# Designing a minibinder for a blue copper domain protein

The target is a blue (type 1) copper domain-containing protein from Gemmatimonadota.

Target sequence: MRTTTFTPVAASLLVLAACGGSSVTGTSNTPPQPTGTPVMSATVSVQNNFFDPATVLLASGGTITWNWVGSGHSVTASGSPALPASTGSLTKNAPFSLGPVVFAAAGTYQYYCTVHGVAGTYGGGNMTGAIFVR

Starting binder: SRRVREIERLLKRIARKFPRESRELVKYVRRAVRRAVRSGRSENFLKNLIDMLRDVLEKAKTPEEFRKYENEIERFIRNFEAQ

In silico complex, binder last:
Amino acid sequence: MRTTTFTPVAASLLVLAACGGSSVTGTSNTPPQPTGTPVMSATVSVQNNFFDPATVLLASGGTITWNWVGSGHSVTASGSPALPASTGSLTKNAPFSLGPVVFAAAGTYQYYCTVHGVAGTYGGGNMTGAIFVR
Amino acid sequence: SRRVREIERLLKRIARKFPRESRELVKYVRRAVRRAVRSGRSENFLKNLIDMLRDVLEKAKTPEEFRKYENEIERFIRNFEAQ
Repeated sequence: MRTTTFTPVAASLLVLAACGGSSVTGTSNTPPQPTGTPVMSATVSVQNNFFDPATVLLASGGTITWNWVGSGHSVTASGSPALPASTGSLTKNAPFSLGPVVFAAAGTYQYYCTVHGVAGTYGGGNMTGAIFVR
Repeated sequence: SRRVREIERLLKRIARKFPRESRELVKYVRRAVRRAVRSGRSENFLKNLIDMLRDVLEKAKTPEEFRKYENEIERFIRNFEAQ
């Protein structure tokens, strides 16, 4: 008894190795926590139709300046805590600057553009940003 | 989806208005839309992209102006894909 007619099933797993989903999940209501050393100041560029950078890690007492290079955008608080200063729901056109705005209290300050973002969201093609103050 | 069909209509109109200048943008946007839809996180990206494509049609009058809007659209797409 010796039955070693084994035809290897060469195609057995190439289909099942659907490994490496290269998909990046971009939908989240929570901004990714930045790492590294908090900065004392940063400029956020208000572009068509995104904030750059989208996240900033800021030391307590540090400042943010928003600089419009695009048009038709607001800097509006997305929930609590509110930004120390904002444009409310009012859109601005380049050239325009808001700030320097001082962030005294630690916390995560989310914001969005009322035209191109959605309150309570972050990412996923929404015009959203976050300031992490430590 | 409805937004994908709208983007295709806008790209065709842009290609008629800027037949030489728009070739690379049209290919780039089509590929970016396909990647975004596959990711499952596309609806607000598509909405905001439609606004930008409409601006090209309404506001670009010269090849130089077209290039300005083209650069903005490319930055927007790169930013989305980096998230």

All structures and binding effects described here are computed, not measured.

## Helices 3 and 4 of the binder

Problem: How does the starting binder respond to Phe76 to Leu, in helix 4?

Solution: Predicted binding is greatly reduced. Phe76 rests against target Asn49 and Phe50, and leucine may be too small to replace its ring. The candidate cannot be placed reliably on the target, so its contacts are unknown.

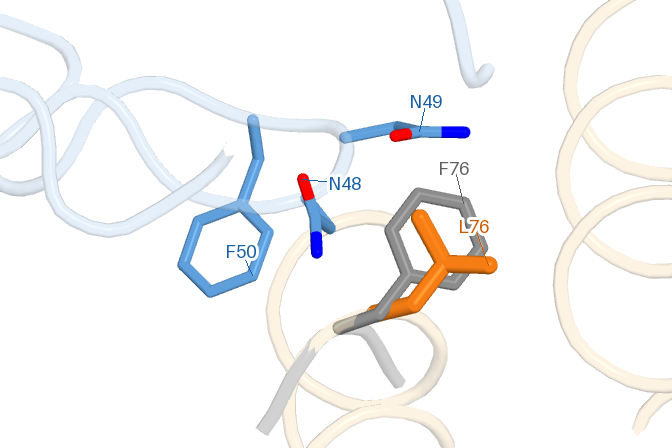
Phe76 to Leu, with the old side chain gray, the new one orange, and target Asn48, Asn49 and Phe50 blue. These views use one predicted model apiece and draw its polar contacts as dashes; the text counts only contacts that most of the models share.

Problem: What does reversing a charge in helix 3, Lys47 to Asp, do?

Solution: Predicted affinity is lower. Lys47 donates a hydrogen bond to the backbone of target Val115. Aspartate, shorter and unable to donate, finds no lasting partner, which may explain the loss.

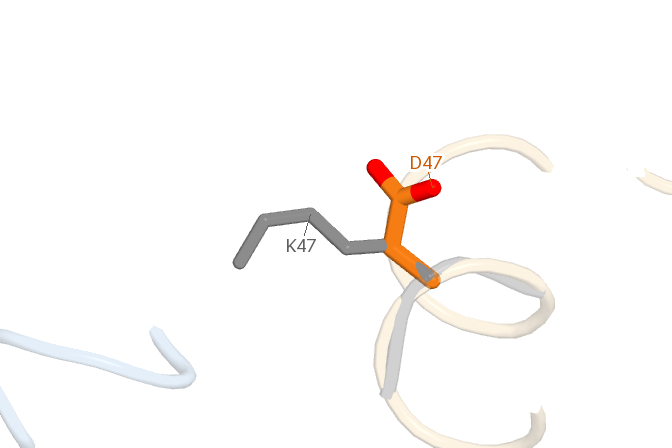
Lys47 to Asp, with the old binder overlaid on the new pose.

Problem: How does a larger ring, Phe76 to Trp, fare?

Solution: It underperforms badly in silico. Tryptophan still lies against target Asn49 and Phe50, and adds a hydrogen bond to the Asn49 backbone. However, binder Lys47 loses its bond to target Val115, and the backbone of binder Asn48 loses its bond to target Asn49. The extra bulk may disturb helix 3.

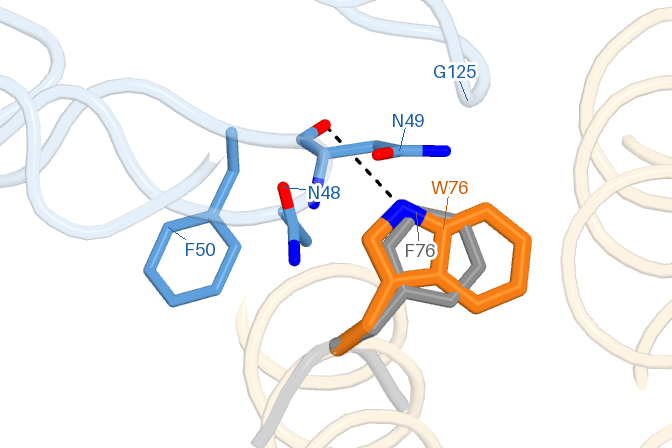
Phe76 to Trp beside target Asn48, Asn49, Phe50 and Gly125.

Problem: What about a flexible side chain, Phe76 to Met?

Solution: This is computed to be strongly unfavorable. Methionine touches target Phe50 but not Asn49, and the same helix 3 bonds disappear. Together, these candidates suggest that the site suits phenylalanine's particular size and flat shape.

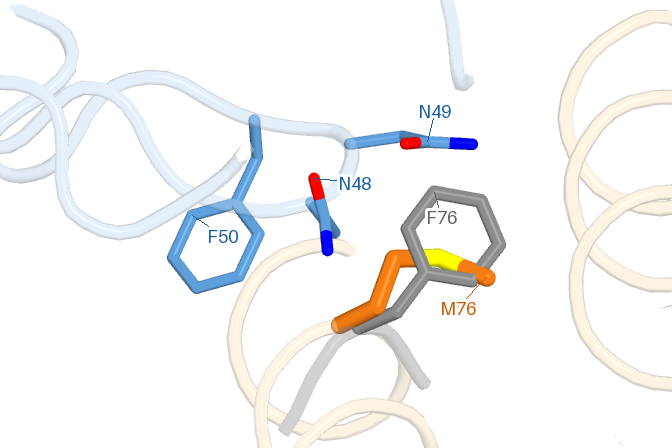
Phe76 to Met beside target Asn48, Asn49 and Phe50.

Problem: One turn along helix 4, what follows from Phe80 to Leu?

Solution: Predicted affinity is far lower, so the starting binder remains the current lead. Phe80 covers target Gly124 and Gly125, whereas leucine reaches only Gly125 and the binder shifts. Glycines leave their backbone exposed, which probably suits a flat ring.

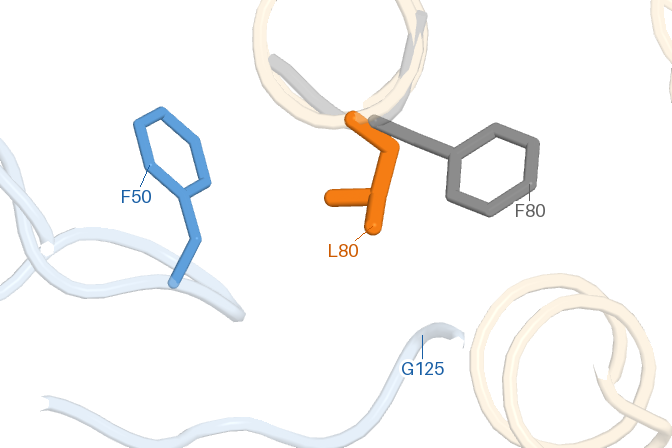
Phe80 to Leu near target Phe50 and Gly125, with the old binder overlaid on the new pose.

Problem: What happens when Met52 to Leu, in helix 3, accompanies Tyr69 to Lys, in helix 4?

Solution: Predicted binding is improved, and both mutations are kept. Leu52 sits against target Asn48 and Asn49 as methionine did, while neither residue at position 69 holds a steady contact. Binder Asp51 gains a hydrogen bond to target His116. Neither mutation can be credited separately.

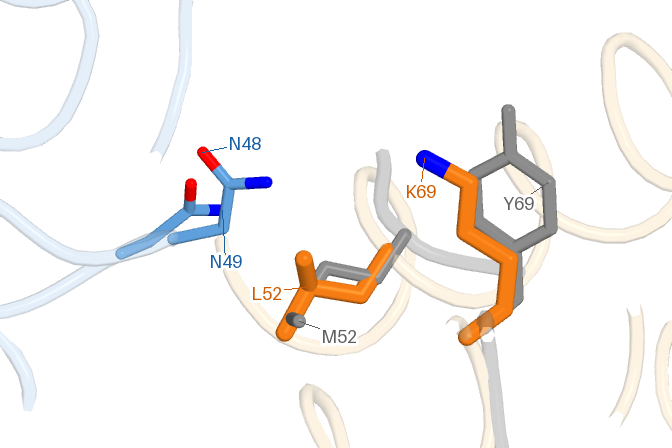
Met52 to Leu and Tyr69 to Lys, with target Asn48 and Asn49.

## Helix 3 and the residues leading into it

Problem: How does Ser42 to Tyr, in the loop before helix 3, compare with the current lead?

Solution: It outperforms in silico and becomes the current lead. Neither side chain steadily touches the target, so the effect appears indirect. The binder repositions, and its Arg41 gains hydrogen bonds to target Asn29 and the backbones of target Ser28 and Tyr122.

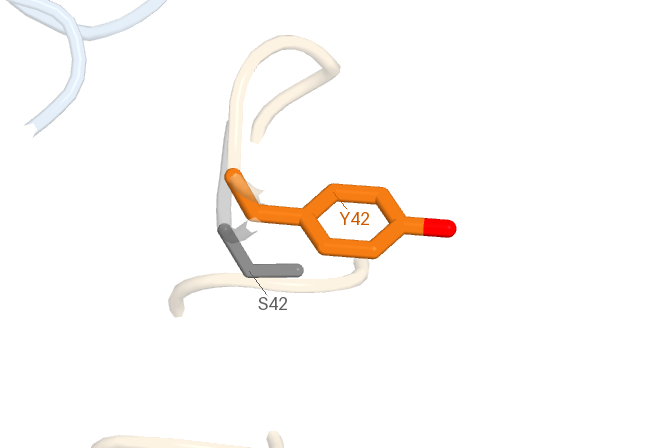
Ser42 to Tyr, with no target residue near enough to draw.

Problem: What comes of pairing Ser39 to Ala, in helix 2, with Leu52 to Phe?

Solution: Predicted binding is sharply reduced, and both are dropped. Position 39 loses a faint contact with target Thr25. Phe52 still meets target Asn48 and Asn49, but the binder moves and its Arg41 lets go of target Gly26, Tyr122 and Gly123. The bulkier ring could be responsible, though the mutations are not tested apart.

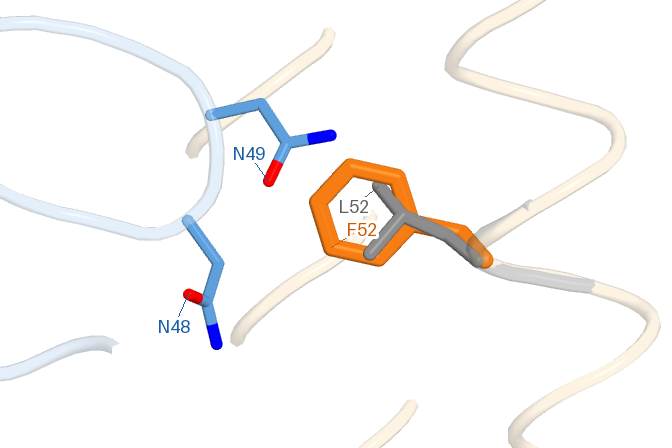
Leu52 to Phe near target Asn48 and Asn49, with the old binder overlaid on the new pose.

Problem: Does removing a charge from helix 3, Asp51 to Gln, matter?

Solution: The mutation is computed to be unfavorable. Both residues hydrogen-bond to target Asn49 and His116, so the contacts do not explain the result. A short, charged carboxylate may simply be the better acceptor here.

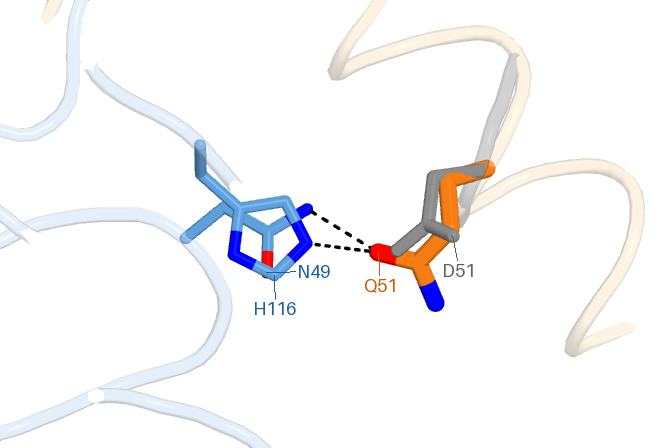
Asp51 to Gln beside target Asn49 and His116.

Problem: What is the effect of Phe45 to Leu, early in helix 3?

Solution: Predicted affinity is lower. Either side chain only grazes target Gly124 and Gly125, but the binder shifts and its Arg41 loses bonds to target Ser28, Asn29 and Tyr122. The ring may help position the loop in this design.

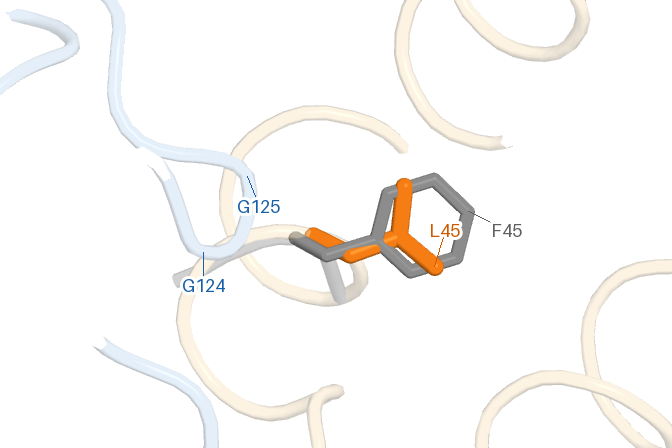
Phe45 to Leu beside target Gly124 and Gly125.

Problem: How do Asn48 to Gln, in helix 3, and Gln83 to Glu, at the binder's end, fare together?

Solution: The candidate underperforms in silico by a wide margin. Binder Gln48 still bonds to target Asn49 and the His116 backbone, but lacks asparagine's bond to the target Gly125 backbone. Glu83 trades several glancing contacts for packing against target Gly123 and a bond to the Gly124 backbone. The binder shifts, and its Arg41 loses bonds to target Tyr122 and Gly123. Either mutation could be responsible.

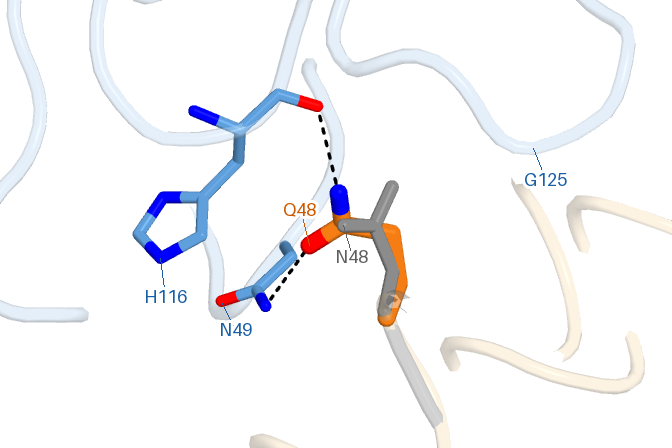
Binder Asn48 to Gln near target Asn49, His116 and Gly125, with the old binder overlaid on the new pose.

Problem: What does removing a side chain early in helix 3, Asn44 to Gly, do?

Solution: Predicted affinity is higher, and this candidate becomes the current lead. Asn44 touched and hydrogen-bonded to target Asn126. Without it the binder resettles, and the backbones of its Gly44 and Phe45 both bond to the backbone of target Gly124. Binder Asn48 now engages target Asn49 through its side chain instead of its backbone. Glycine plausibly allows a closer approach, outweighing binder Arg41's lost contacts with target Gly26 and Gly123.

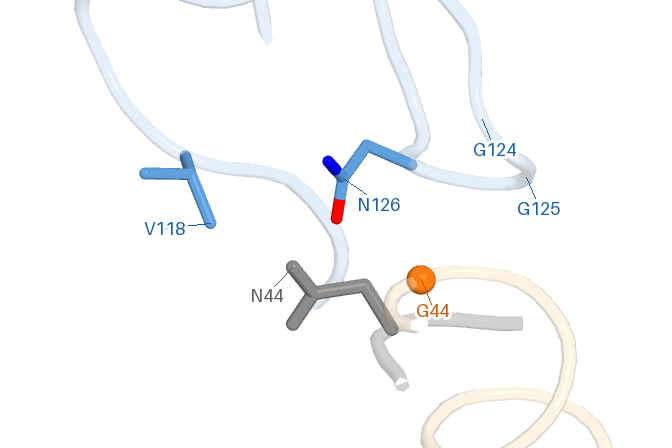
Asn44 to Gly beside target Val118, Gly124, Gly125 and Asn126.

Problem: How does the binder respond to Asn48 to Arg?

Solution: Predicted binding is greatly reduced, and no reliable placement emerges. Binder Asn48 bonds to target Asn49 and the backbones of target His116 and Gly125. Long, charged arginine probably cannot fit a network built around a compact amide.

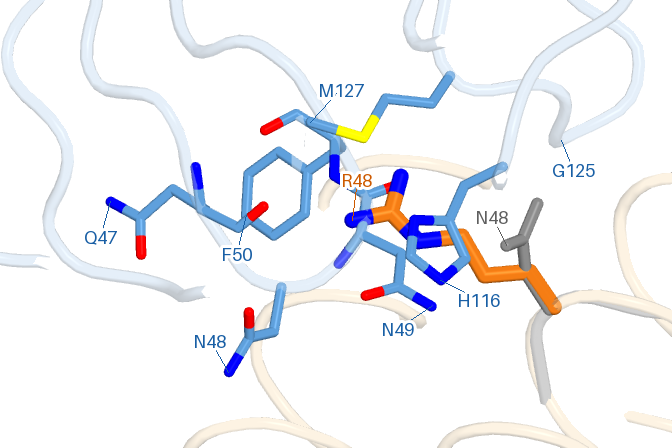
Binder Asn48 to Arg, overlaid on the earlier pose, among target Gln47, Asn48, Asn49, Phe50, His116, Gly125 and Met127.

Problem: With Gly44 in the current lead, what does Phe45 to Leu do?

Solution: Predicted binding is essentially unchanged, and Phe45 stays. Leucine keeps the backbone-to-backbone bond with target Gly124. That bond may now anchor the region, making the ring less important than before.

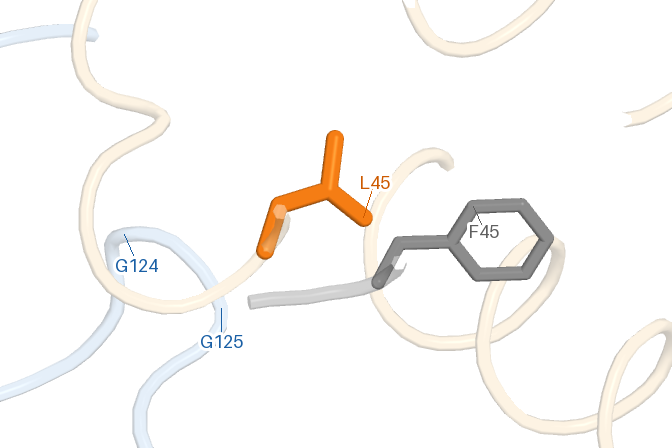
Phe45 to Leu with target Gly124 and Gly125.

## The binder's loop and flanking helices

Problem: What results from Arg41 to Leu, in the loop?

Solution: The mutation is computed to be roughly neutral and is not kept. Leucine gives up arginine's bonds to the backbones of target Ser28 and Tyr122 but still leans on target Gly124. Those bonds appear dispensable in this pose.

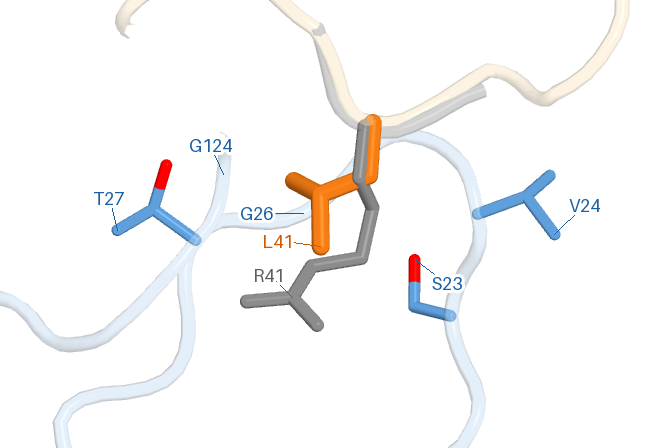
Arg41 to Leu near target Ser23, Val24, Gly26, Thr27 and Gly124, with the old binder overlaid on the new pose.

Problem: How does Arg38 to Glu, in helix 2, fare alongside Phe80 to Tyr?

Solution: Predicted affinity is about the same, so the current lead stands. Position 38 has no lasting target contact in either form. Tyr80 covers target Gly124 and Gly125 as phenylalanine does, consistent with a preference for an aromatic ring.

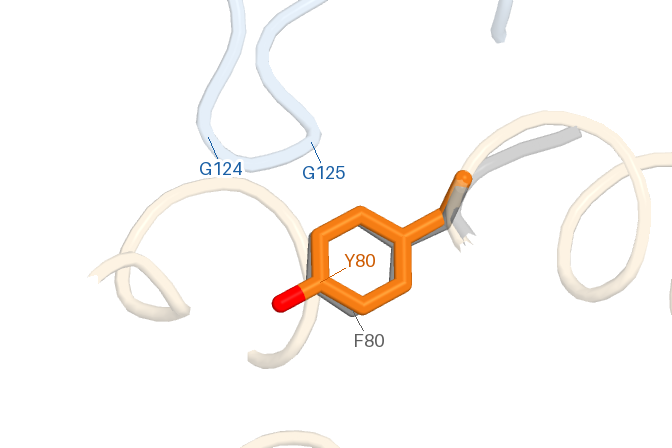
Phe80 to Tyr beside target Gly124 and Gly125.

## The whole interface

The best design carries Ser42 to Tyr, Asn44 to Gly, Met52 to Leu and Tyr69 to Lys. It far outperforms the starting binder in silico, and its interface is predicted with confidence.

Final binder: SRRVREIERLLKRIARKFPRESRELVKYVRRAVRRAVRSGRYEGFLKNLIDLLRDVLEKAKTPEEFRKKENEIERFIRNFEAQ

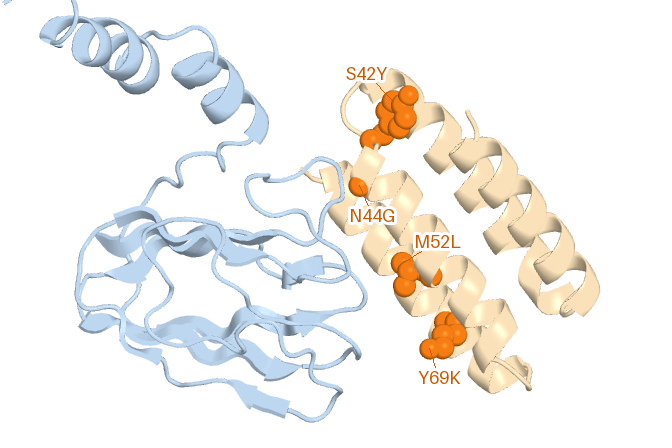
The final complex, with the target pale blue, the binder pale orange and side chains that differ from the start as orange spheres.

On binder helix 4, the predictions favor phenylalanine at position 76, against target Asn49 and Phe50, and phenylalanine or tyrosine at 80, over target Gly124 and Gly125. On helix 3, they favor short polar side chains, Asn48 and Asp51, bonding to target Asn49 and His116, and glycine at 44, where the binder's backbone meets target Gly124. Binder Leu52 and Lys69 are favored as a pair, Tyr42 seems to help indirectly, and positions 41 and 45 tolerate leucine once Gly44 is present.

The predictions disfavor leucine, methionine or tryptophan at binder position 76, leucine at 80, aspartate at 47, glutamine at 51 and arginine at 48. Glutamine at 48 and phenylalanine at 52 are also suspect, although each is tested only alongside another mutation.